The site on 6-carboxy-5,6,7,8-tetrahydropterin synthase posed a problem of mixed chemistry: tryptophans and aliphatic side chains lay among aspartates and glutamates, across helices and an adjoining loop. Nonpolar groups generally benefit from burial, whereas carboxylates give up their water reluctantly, and a binder here had to accommodate both.

Target sequence: MLTITKEFHFSSSHVLDRLPEGHPCARMHGHNYVVVLELSAPRAELNHAGFVRDYRELDVFKKWLDDTLDHRHLNEVMDGVSPSAENLAVWIHDLWREQLPELTAVRVSETPKTWVVYRPAPLRGPAG

Starting nanobody (VHH) sequence: EVQLVESGGGLVQAGGSLRLSCVASGIITNGVLYAWYRQPPGNERDWVATIYGGATVYADSVKGRFTVSRDNAKNTLYLQMNSLEPEDTATYYCWDYYRDIWGQGTLVTVSS

Structure prediction before any mutation:
């Protein structure tokens, strides 16, 4: 199993609504997020150039981040899902699993020293 | 027992537009992931688009031409298809990701 990674950055705000009013974390916060995508394939499934996937093919993900999340309020974008780093990692994975079938993990950081890693078990594909 | 029912398919000329609907017997909410797939004649089912919360992701072949939306009050998902091409001819299905439930499909035929 071979794994490639690519790192992306965006800045956005959120509020954690389930905290009491007046709590410091109940106010709007801005973060500089780092997202790492992990894409994996067995050696037998590498493309004809020997790649899991060409890194330039992930530019669609960068454009999506820039258009959807960067300089946005996550509570509005993730409407119906609380905008914790944990939920953001799962949310990104579930949104992108079909466009990136090699996607095996999403990592999210809100601060330089802390990371969330979402590594789902292999899921059922669509019934065919 | 949750069911998804697609409608709005039909025959349309290239360059035309159609809007597909997918009505759910359960509640459609922003916190649930839904997707559209299509199966061209004699081919496998291909992913078209996904909606989750306020965000959407599209297959490269439909990006800029197709738009997914939902109306929670009507328990309905929509796929707006513009600038249709003969290659868009397929049976279109909606899918509830977490329940793993498919609709019966609605046929779209795009003539040249």
């Amino acid at each position: 199993m071979l794994t490639i990674t690519k790192e992306f950055h965006f800045s956005s705000s959120h509020v954690l609504d389930r905290l009491p009013e007046g709590h410091p974390c109940a106010r709007m916060h801005g973060h500089n997020y780092v997202v790492v995508l992990e894409l994996s394939a067995p050696r037998a499934e590498l493309n004809h150039a020997g790649f899991v996937r060409d890194y330039r093919e992930l530019d669609v993900f960068k454009k999506w981040l820039d258009d959807t999340l960067d300089h946005r309020h996550l509570n509005e974008v993730m409407d119906g899902v609380s905008p914790s780093a944990e939920n953001l990692a799962v949310w990104i994975h579930d949104l992108w699993r079909e466009q990136l079938p090699e996607l095996t993990a999403v990592r999210v950081s809100e601060t330089p020293k802390t990371w969330v890693v979402y590594r789902p078990a292999p899921l059922r594909g669509p019934a065919g | 027992e949750v069911q998804l029912v697609e409608s709005g398919g039909g025959l349309v000329q290239a360059g035309g537009s159609l809007r597909l609907s997918c009505v759910a017997s359960g509640i459609i909410t922003n916190g649930v992931l839904y997707a559209w797939y299509r199966q061209p004649p004699g081919n496998e089912r291909d992913w078209v688009a996904t909606i989750y919360g306020g965000a959407t992701v599209y297959a490269d072949s439909v990006k800029g031409r197709f738009t997914v939306s939902r109306d929670n009050a009507k328990n309905t998902l929509y796929l707006q298809m513009n600038s249709l091409e003969p290659e868009d001819t397929a049976t279109y299905y909606c899918w509830d990701y977490y329940r793993d439930i498919w609709g019966q499909g609605t046929l779209v035929t795009v003539s040249s």

Numbering ran sequentially along each chain, without an antibody scheme. Nothing was measured in the laboratory; every structure and outcome came from computation. Each variant was built on, and compared with, the best design so far, called the parent sequence.

## Variant 1

Leu33Phe in CDR1 was paired with Tyr52His in CDR2. Leu33 had rested against target Asp94, and Tyr52 against target Val81, Trp91, Asp94 and Leu95. The predicted binding outcome was a large loss. No reliable binding geometry emerged. Histidine may have been too polar for this largely hydrophobic patch, although either substitution could have been responsible.

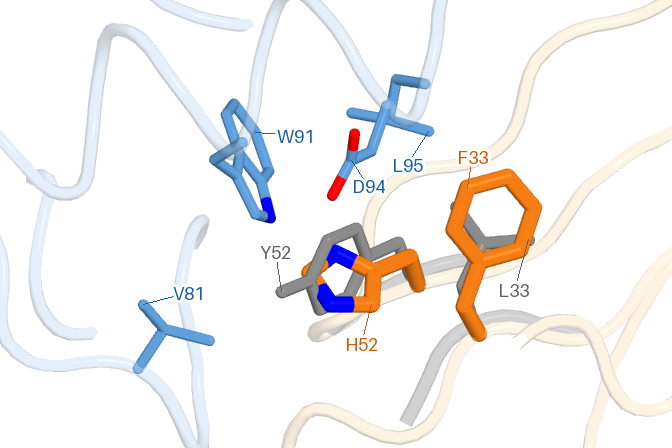
Tyr52His and Leu33Phe overlaid on the parent pose, with old side chains gray, new ones orange, and target Val81, Trp91, Asp94 and Leu95 blue. Only one of the repeated predictions is pictured each time, with dashes for its possible hydrogen bonds; the description keeps to bonds found in a majority of the models.

## Variant 2

Tyr52Glu came with Gly53Lys and Tyr97Gln. Beside Tyr52 and its hydrophobic patch, Gly53 had grazed target Val77 and Asp79, while Tyr97 in CDR3 had lain against target Asp94, Arg97 and Leu123. Predicted engagement faded sharply, and the nanobody could not be placed with confidence. A carboxylate facing nonpolar groups and target Asp94 was one plausible cause.

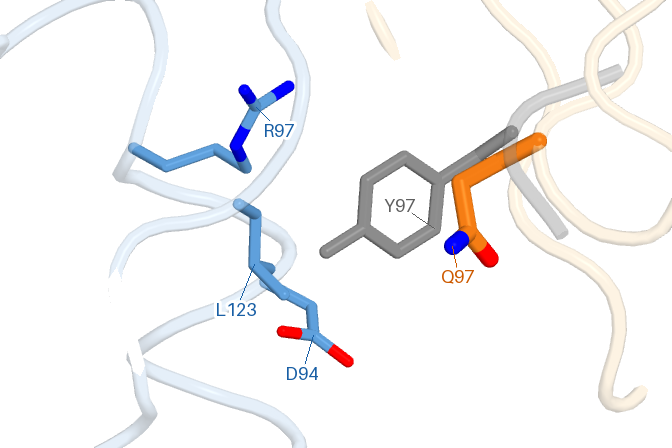
Tyr97Gln overlaid on the parent pose, near target Asp94, Arg97 and Leu123.

## Variant 3

Tyr97Trp and Tyr98Val altered adjacent CDR3 residues that had both met target Asp94, the first by packing and the second by a hydrogen bond. Computed affinity was lower than for the parent sequence. The resulting complex was too uncertain to show why.

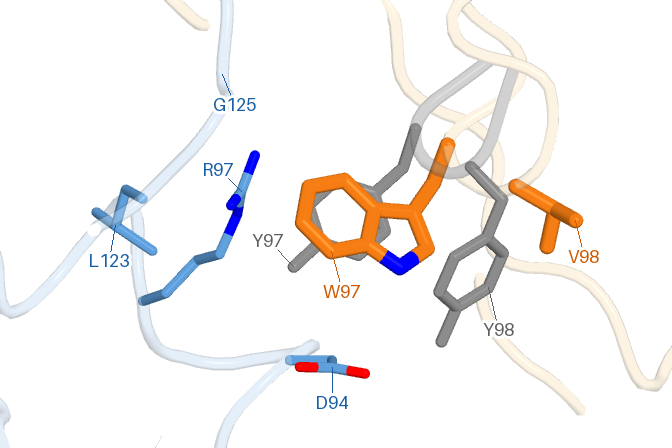
Tyr97Trp and Tyr98Val near target Asp94, Arg97, Leu123 and Gly125.

## Variant 4

Tyr58Ala, Ala59Ser and Asp100Tyr changed peripheral residues: the first two had brushed target Gln99, the third target Arg124. The modelled outcome was a heavy loss, with no dependable pose. Such faint original contacts did not explain it.

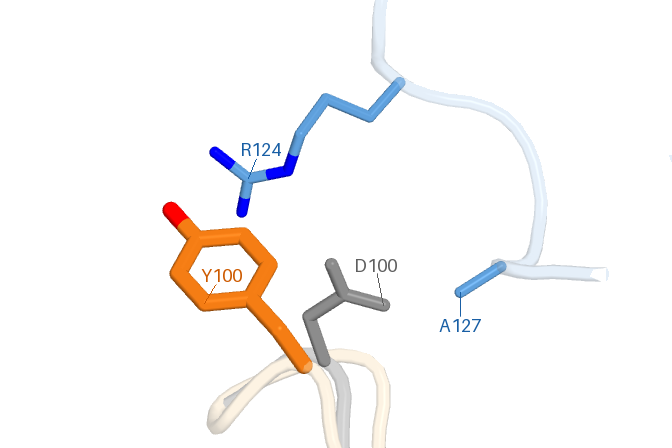
Asp100Tyr overlaid on the parent pose, near target Arg124 and Ala127.

## Variant 5

Tyr58Arg alone replaced the CDR2 tyrosine that had just reached target Gln99. Engagement was predicted to weaken greatly, and no convincing complex was found. This isolated position 58 as sensitive, perhaps because its ring supported the nanobody's own local structure.

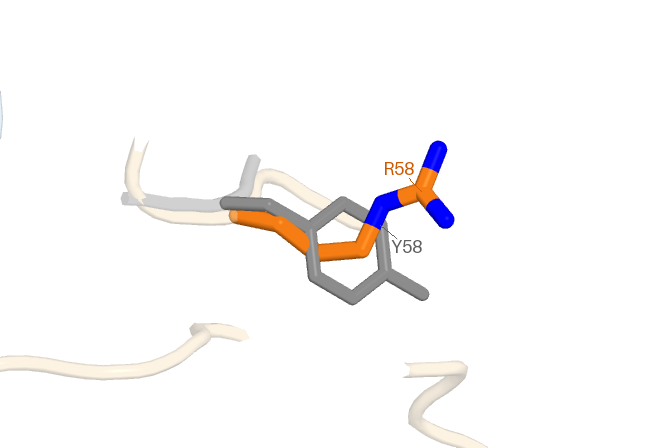
Tyr58Arg overlaid on the parent pose, with no target residue close enough to draw.

## Variant 6

Asn30Asp, Ala55Gln and Ala59Phe were combined. Asn30 in CDR1 had hydrogen-bonded to target Asp79, Ala55 had sat against target Trp91, and Ala59 had skimmed target Gln99. Expected affinity was far lower, and the geometry was unresolved. Repulsion between the two aspartates, or crowding by glutamine, might have contributed.

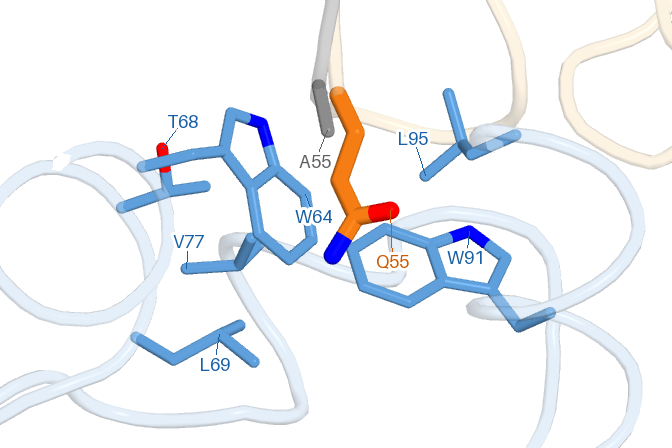
Ala55Gln overlaid on the parent pose, among target Trp64, Thr68, Val77, Trp91 and Leu95.

## Variant 7

Asn30Lys exchanged the neutral hydrogen-bond partner of target Asp79 for a cation. Relative to the parent sequence, the predicted outcome was a gain. Lys30 formed a salt bridge with target Asp79 and packed against it and Gly80, suggesting that complementary charge suited this loop. The substitution was carried forward.

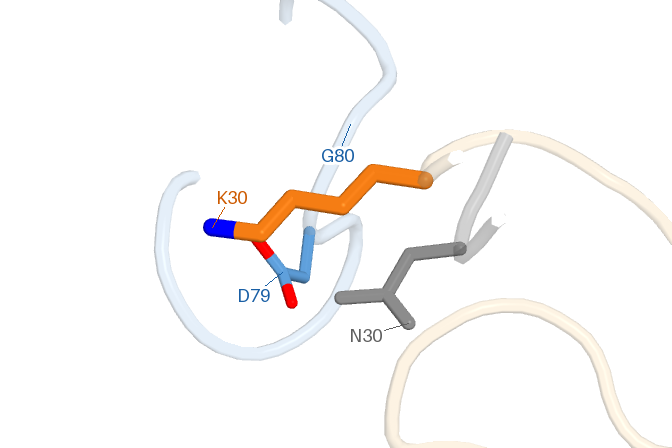
Asn30Lys beside target Asp79 and Gly80.

## Variant 8

Gly31Val accompanied Tyr52Glu and Tyr97Leu. Gly31 had shared a backbone hydrogen bond with target Asp79, Tyr52 had covered the hydrophobic patch, and Tyr97 had touched target Asp94 and Arg97. Modelled engagement fell steeply, leaving no trustworthy pose. Glutamate at position 52 was again a suspect, though valine could also have strained the CDR1 backbone.

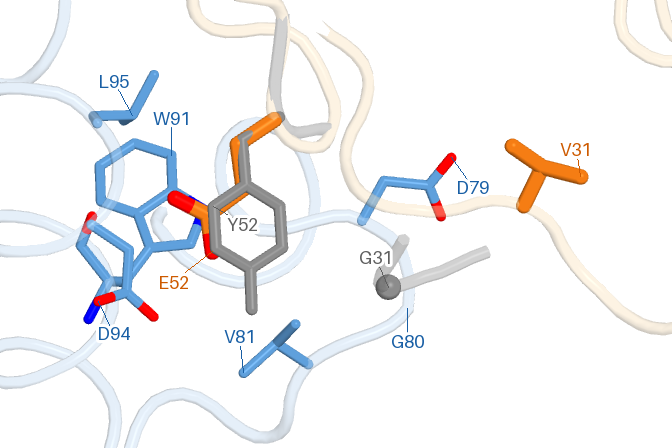
Tyr52Glu and Gly31Val overlaid on the parent pose, near target Asp79, Val81, Trp91, Asp94 and Leu95.

## Variant 9

Tyr52Lys, Val57Thr and Asp100Ser were made together. Tyr52 had occupied the patch around target Trp91, Val57 had nestled against target Trp64, Leu95 and Trp96, and Asp100 had grazed the target's C-terminus. Predicted affinity was much lower. Placement became uncertain, plausibly because two hydrophobic contacts had been made more polar.

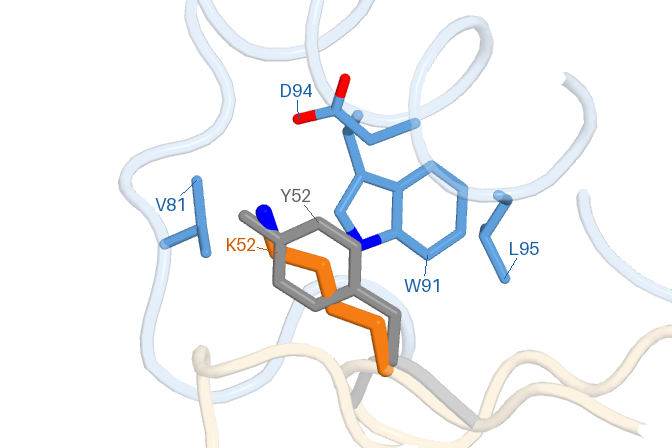
Tyr52Lys overlaid on the parent pose, near target Val81, Trp91, Asp94 and Leu95.

## Variant 10

Leu33Tyr, Val57Leu and Tyr58Gly replaced, respectively, a contact with target Asp94, one with target Trp64, Leu95 and Trp96, and a marginal one with target Gln99. The computed outcome was a loss. Tyr33 still met Asp94, but Leu57 no longer reached Trp64, hinting that valine's shape fitted better. Hydrogen bonds from binder Thr56 to target Trp64 and from binder Tyr98 to target Asp94 disappeared, while Tyr52 traded packing against target Leu95 for a backbone hydrogen bond to Trp91.

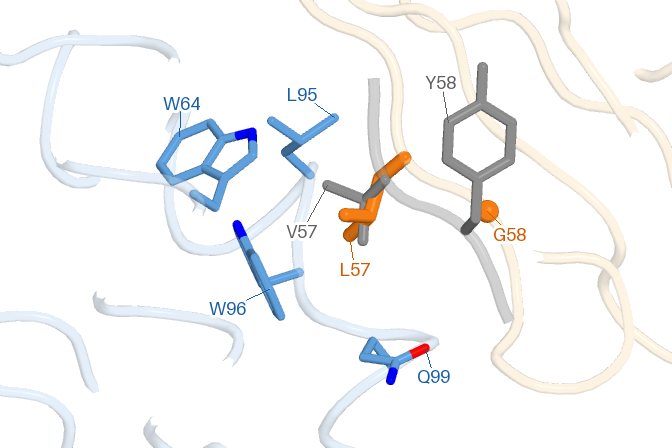
Val57Leu and Tyr58Gly near target Trp64, Leu95, Trp96 and Gln99.

## Variant 11

Leu33Tyr and Tyr52Thr enlarged the residue beside target Asp94 and shortened the one over target Trp91 and Leu95. Engagement was expected to fade severely. No clear arrangement emerged; threonine may have offered too little nonpolar surface, but its effect could not be separated from that of Tyr33.

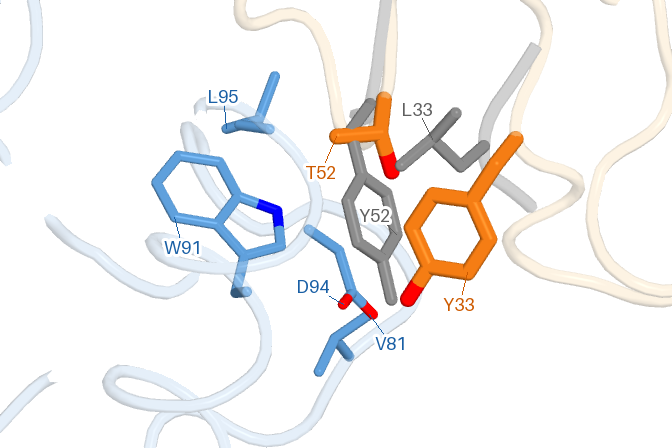
Tyr52Thr and Leu33Tyr overlaid on the parent pose, near target Val81, Trp91, Asp94 and Leu95.

## Variant 12

Tyr52Leu and Ala55Gly changed two residues lying against target Trp91, and Tyr97Lys replaced the ring beside target Asp94 and Arg97. Predicted affinity was higher. Leu52 packed against target Trp91 and Leu95 and made a backbone hydrogen bond to Trp91, Gly55 kept only light contacts, and Lys97 formed a salt bridge with target Asp94. Adding an ion pair while preserving hydrophobic cover probably helped, though no substitution was tested alone. All three entered the parent sequence.

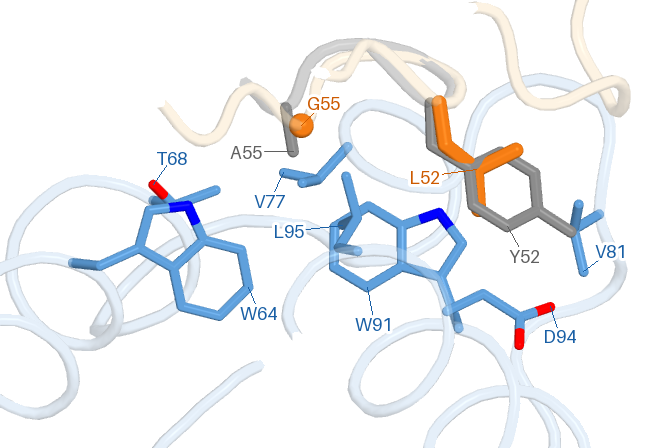
Tyr52Leu and Ala55Gly among target Trp64, Val77, Val81, Trp91, Asp94 and Leu95.

## Variant 13

Leu52Ile reshaped the side chain on target Trp91 and Leu95, while Gly54Tyr enlarged a residue whose backbone had bonded to that of target Val77. The predicted outcome was essentially neutral. Those interactions survived, with added packing of Ile52 on target Asp94 and Tyr54 on target Val77 and Asp79. More contact apparently brought no net advantage, and neither substitution was kept.

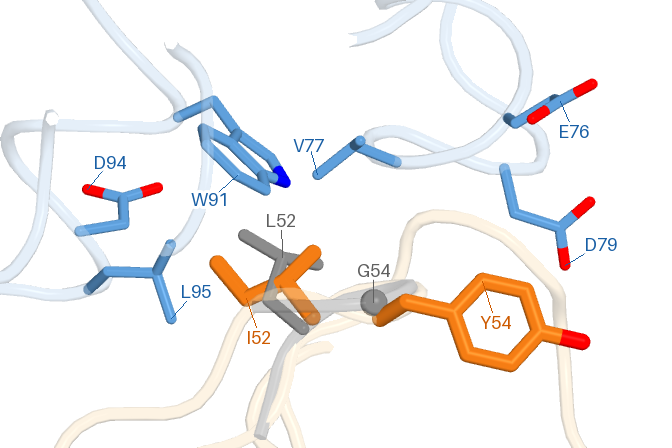
Leu52Ile and Gly54Tyr near target Val77, Asp79, Trp91, Asp94 and Leu95.

## Variant 14

Lys30Leu, Leu33Tyr and Tyr58Arg replaced the salt-bridge partner of target Asp79, a packing partner of target Asp94, and a distant neighbour of target Gln99. Computed engagement dropped sharply. Leu30 made no persistent contact, Tyr33 hydrogen-bonded to the backbone of target Asp94, and binder Lys97 lay near the like charge of target Arg97. The missing ion pair, this repulsion and the previously unfavorable Arg58 could all have contributed.

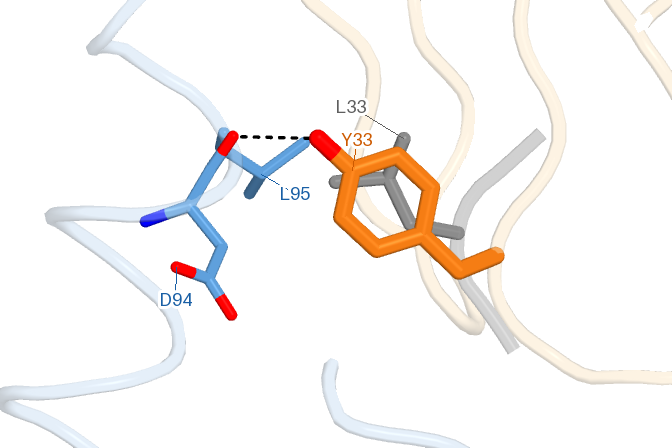
Leu33Tyr beside target Asp94 and Leu95.

## Variant 15

Thr56Phe altered a CDR2 residue that had hydrogen-bonded to target Trp64 through its backbone. Modelled affinity was similar to that of the parent sequence. The bond persisted, presumably because it did not depend on the side chain. Threonine was retained.

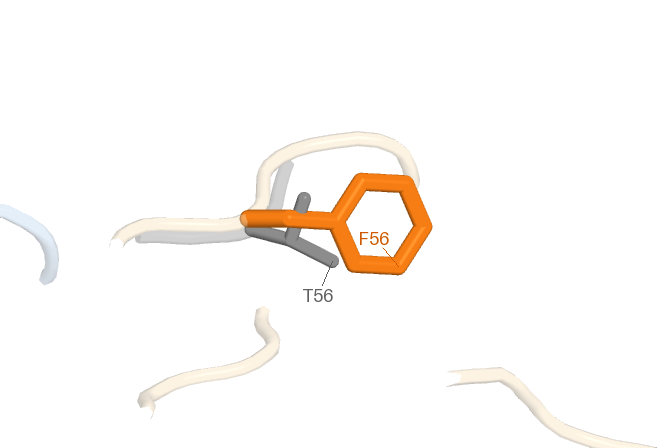
Thr56Phe, with no target residue close enough to draw.

## Variant 16

Gly54Arg was paired with Tyr98Ser. Gly54 had made the backbone bond to target Val77, and Tyr98 a hydrogen bond to target Asp94. The predicted binding outcome was a gain. Arg54 kept the backbone bond, packed against target Glu76 and Val77, and hydrogen-bonded to the Glu76 backbone. Ser98 made no lasting contact, while binder Gly31 regained its backbone bond to target Asp79. The new interactions seemingly outweighed the lost one, and both substitutions were carried forward.

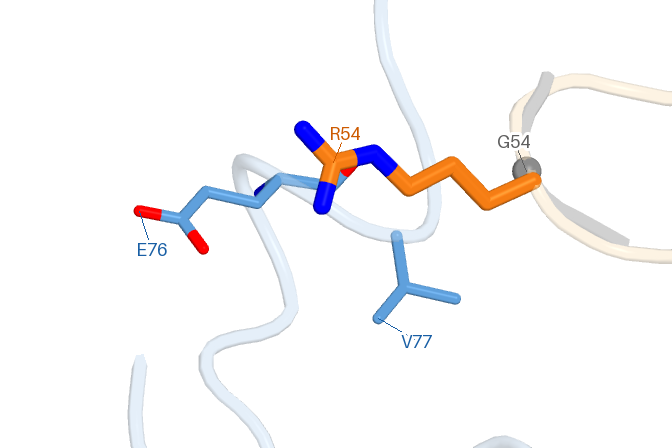
Gly54Arg beside target Glu76 and Val77.

## Variant 17

Gly53Arg, Tyr58Gln and Lys97Thr were combined. Gly53 had lightly touched target Val77 and Asp79, Tyr58 had brushed target Gln99, and Lys97 had paired with target Asp94. Predicted engagement weakened drastically, with no credible pose. Removing the cation at 97, crowding position 53 and losing the ring at 58 were all possible causes.

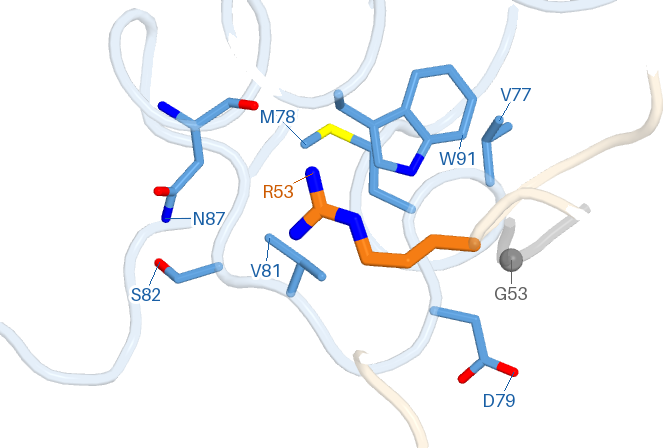
Gly53Arg overlaid on the parent pose, among target Val77, Met78, Asp79, Val81 and Trp91.

## The resulting design

Variant 16 was the best overall, with a confidently modelled interface and far better predicted binding than the start. It carried Asn30Lys, Tyr52Leu, Gly54Arg, Ala55Gly, Tyr97Lys and Tyr98Ser.

Final sequence: EVQLVESGGGLVQAGGSLRLSCVASGIITKGVLYAWYRQPPGNERDWVATILGRGTVYADSVKGRFTVSRDNAKNTLYLQMNSLEPEDTATYYCWDKSRDIWGQGTLVTVSS

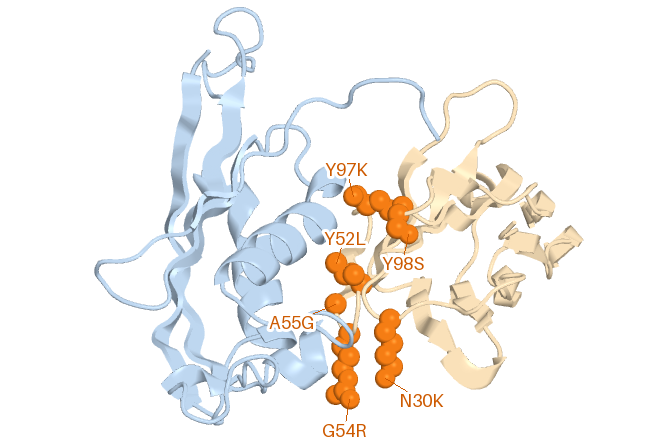
The final complex, with the target pale blue, the binder pale orange, and side chains differing from the start as orange spheres.

The predictions favored a hydrophobic centre flanked by cations. Binder position 52 suited leucine or isoleucine over target Trp91 and Leu95, while Val57 covered target Trp64, Leu95 and Trp96. Lysines at 30 and 97 paired with target Asp79 and Asp94, and Arg54 reached the backbone of target Glu76, although only the benefit of Lys30 was isolated. Backbone hydrogen bonds from binder positions 31, 54 and 56 supported this arrangement, as did framework Tyr37, Trp47 and Asp60 at target Glu98 and Gln99.

The predictions disfavored arginine at 58, and no variant lacking that tyrosine fared well. With less certainty, since the substitutions came in groups, they also argued against charged or small polar residues at 52, aromatic rings at 33, long cations at 53 and departures from valine at 57.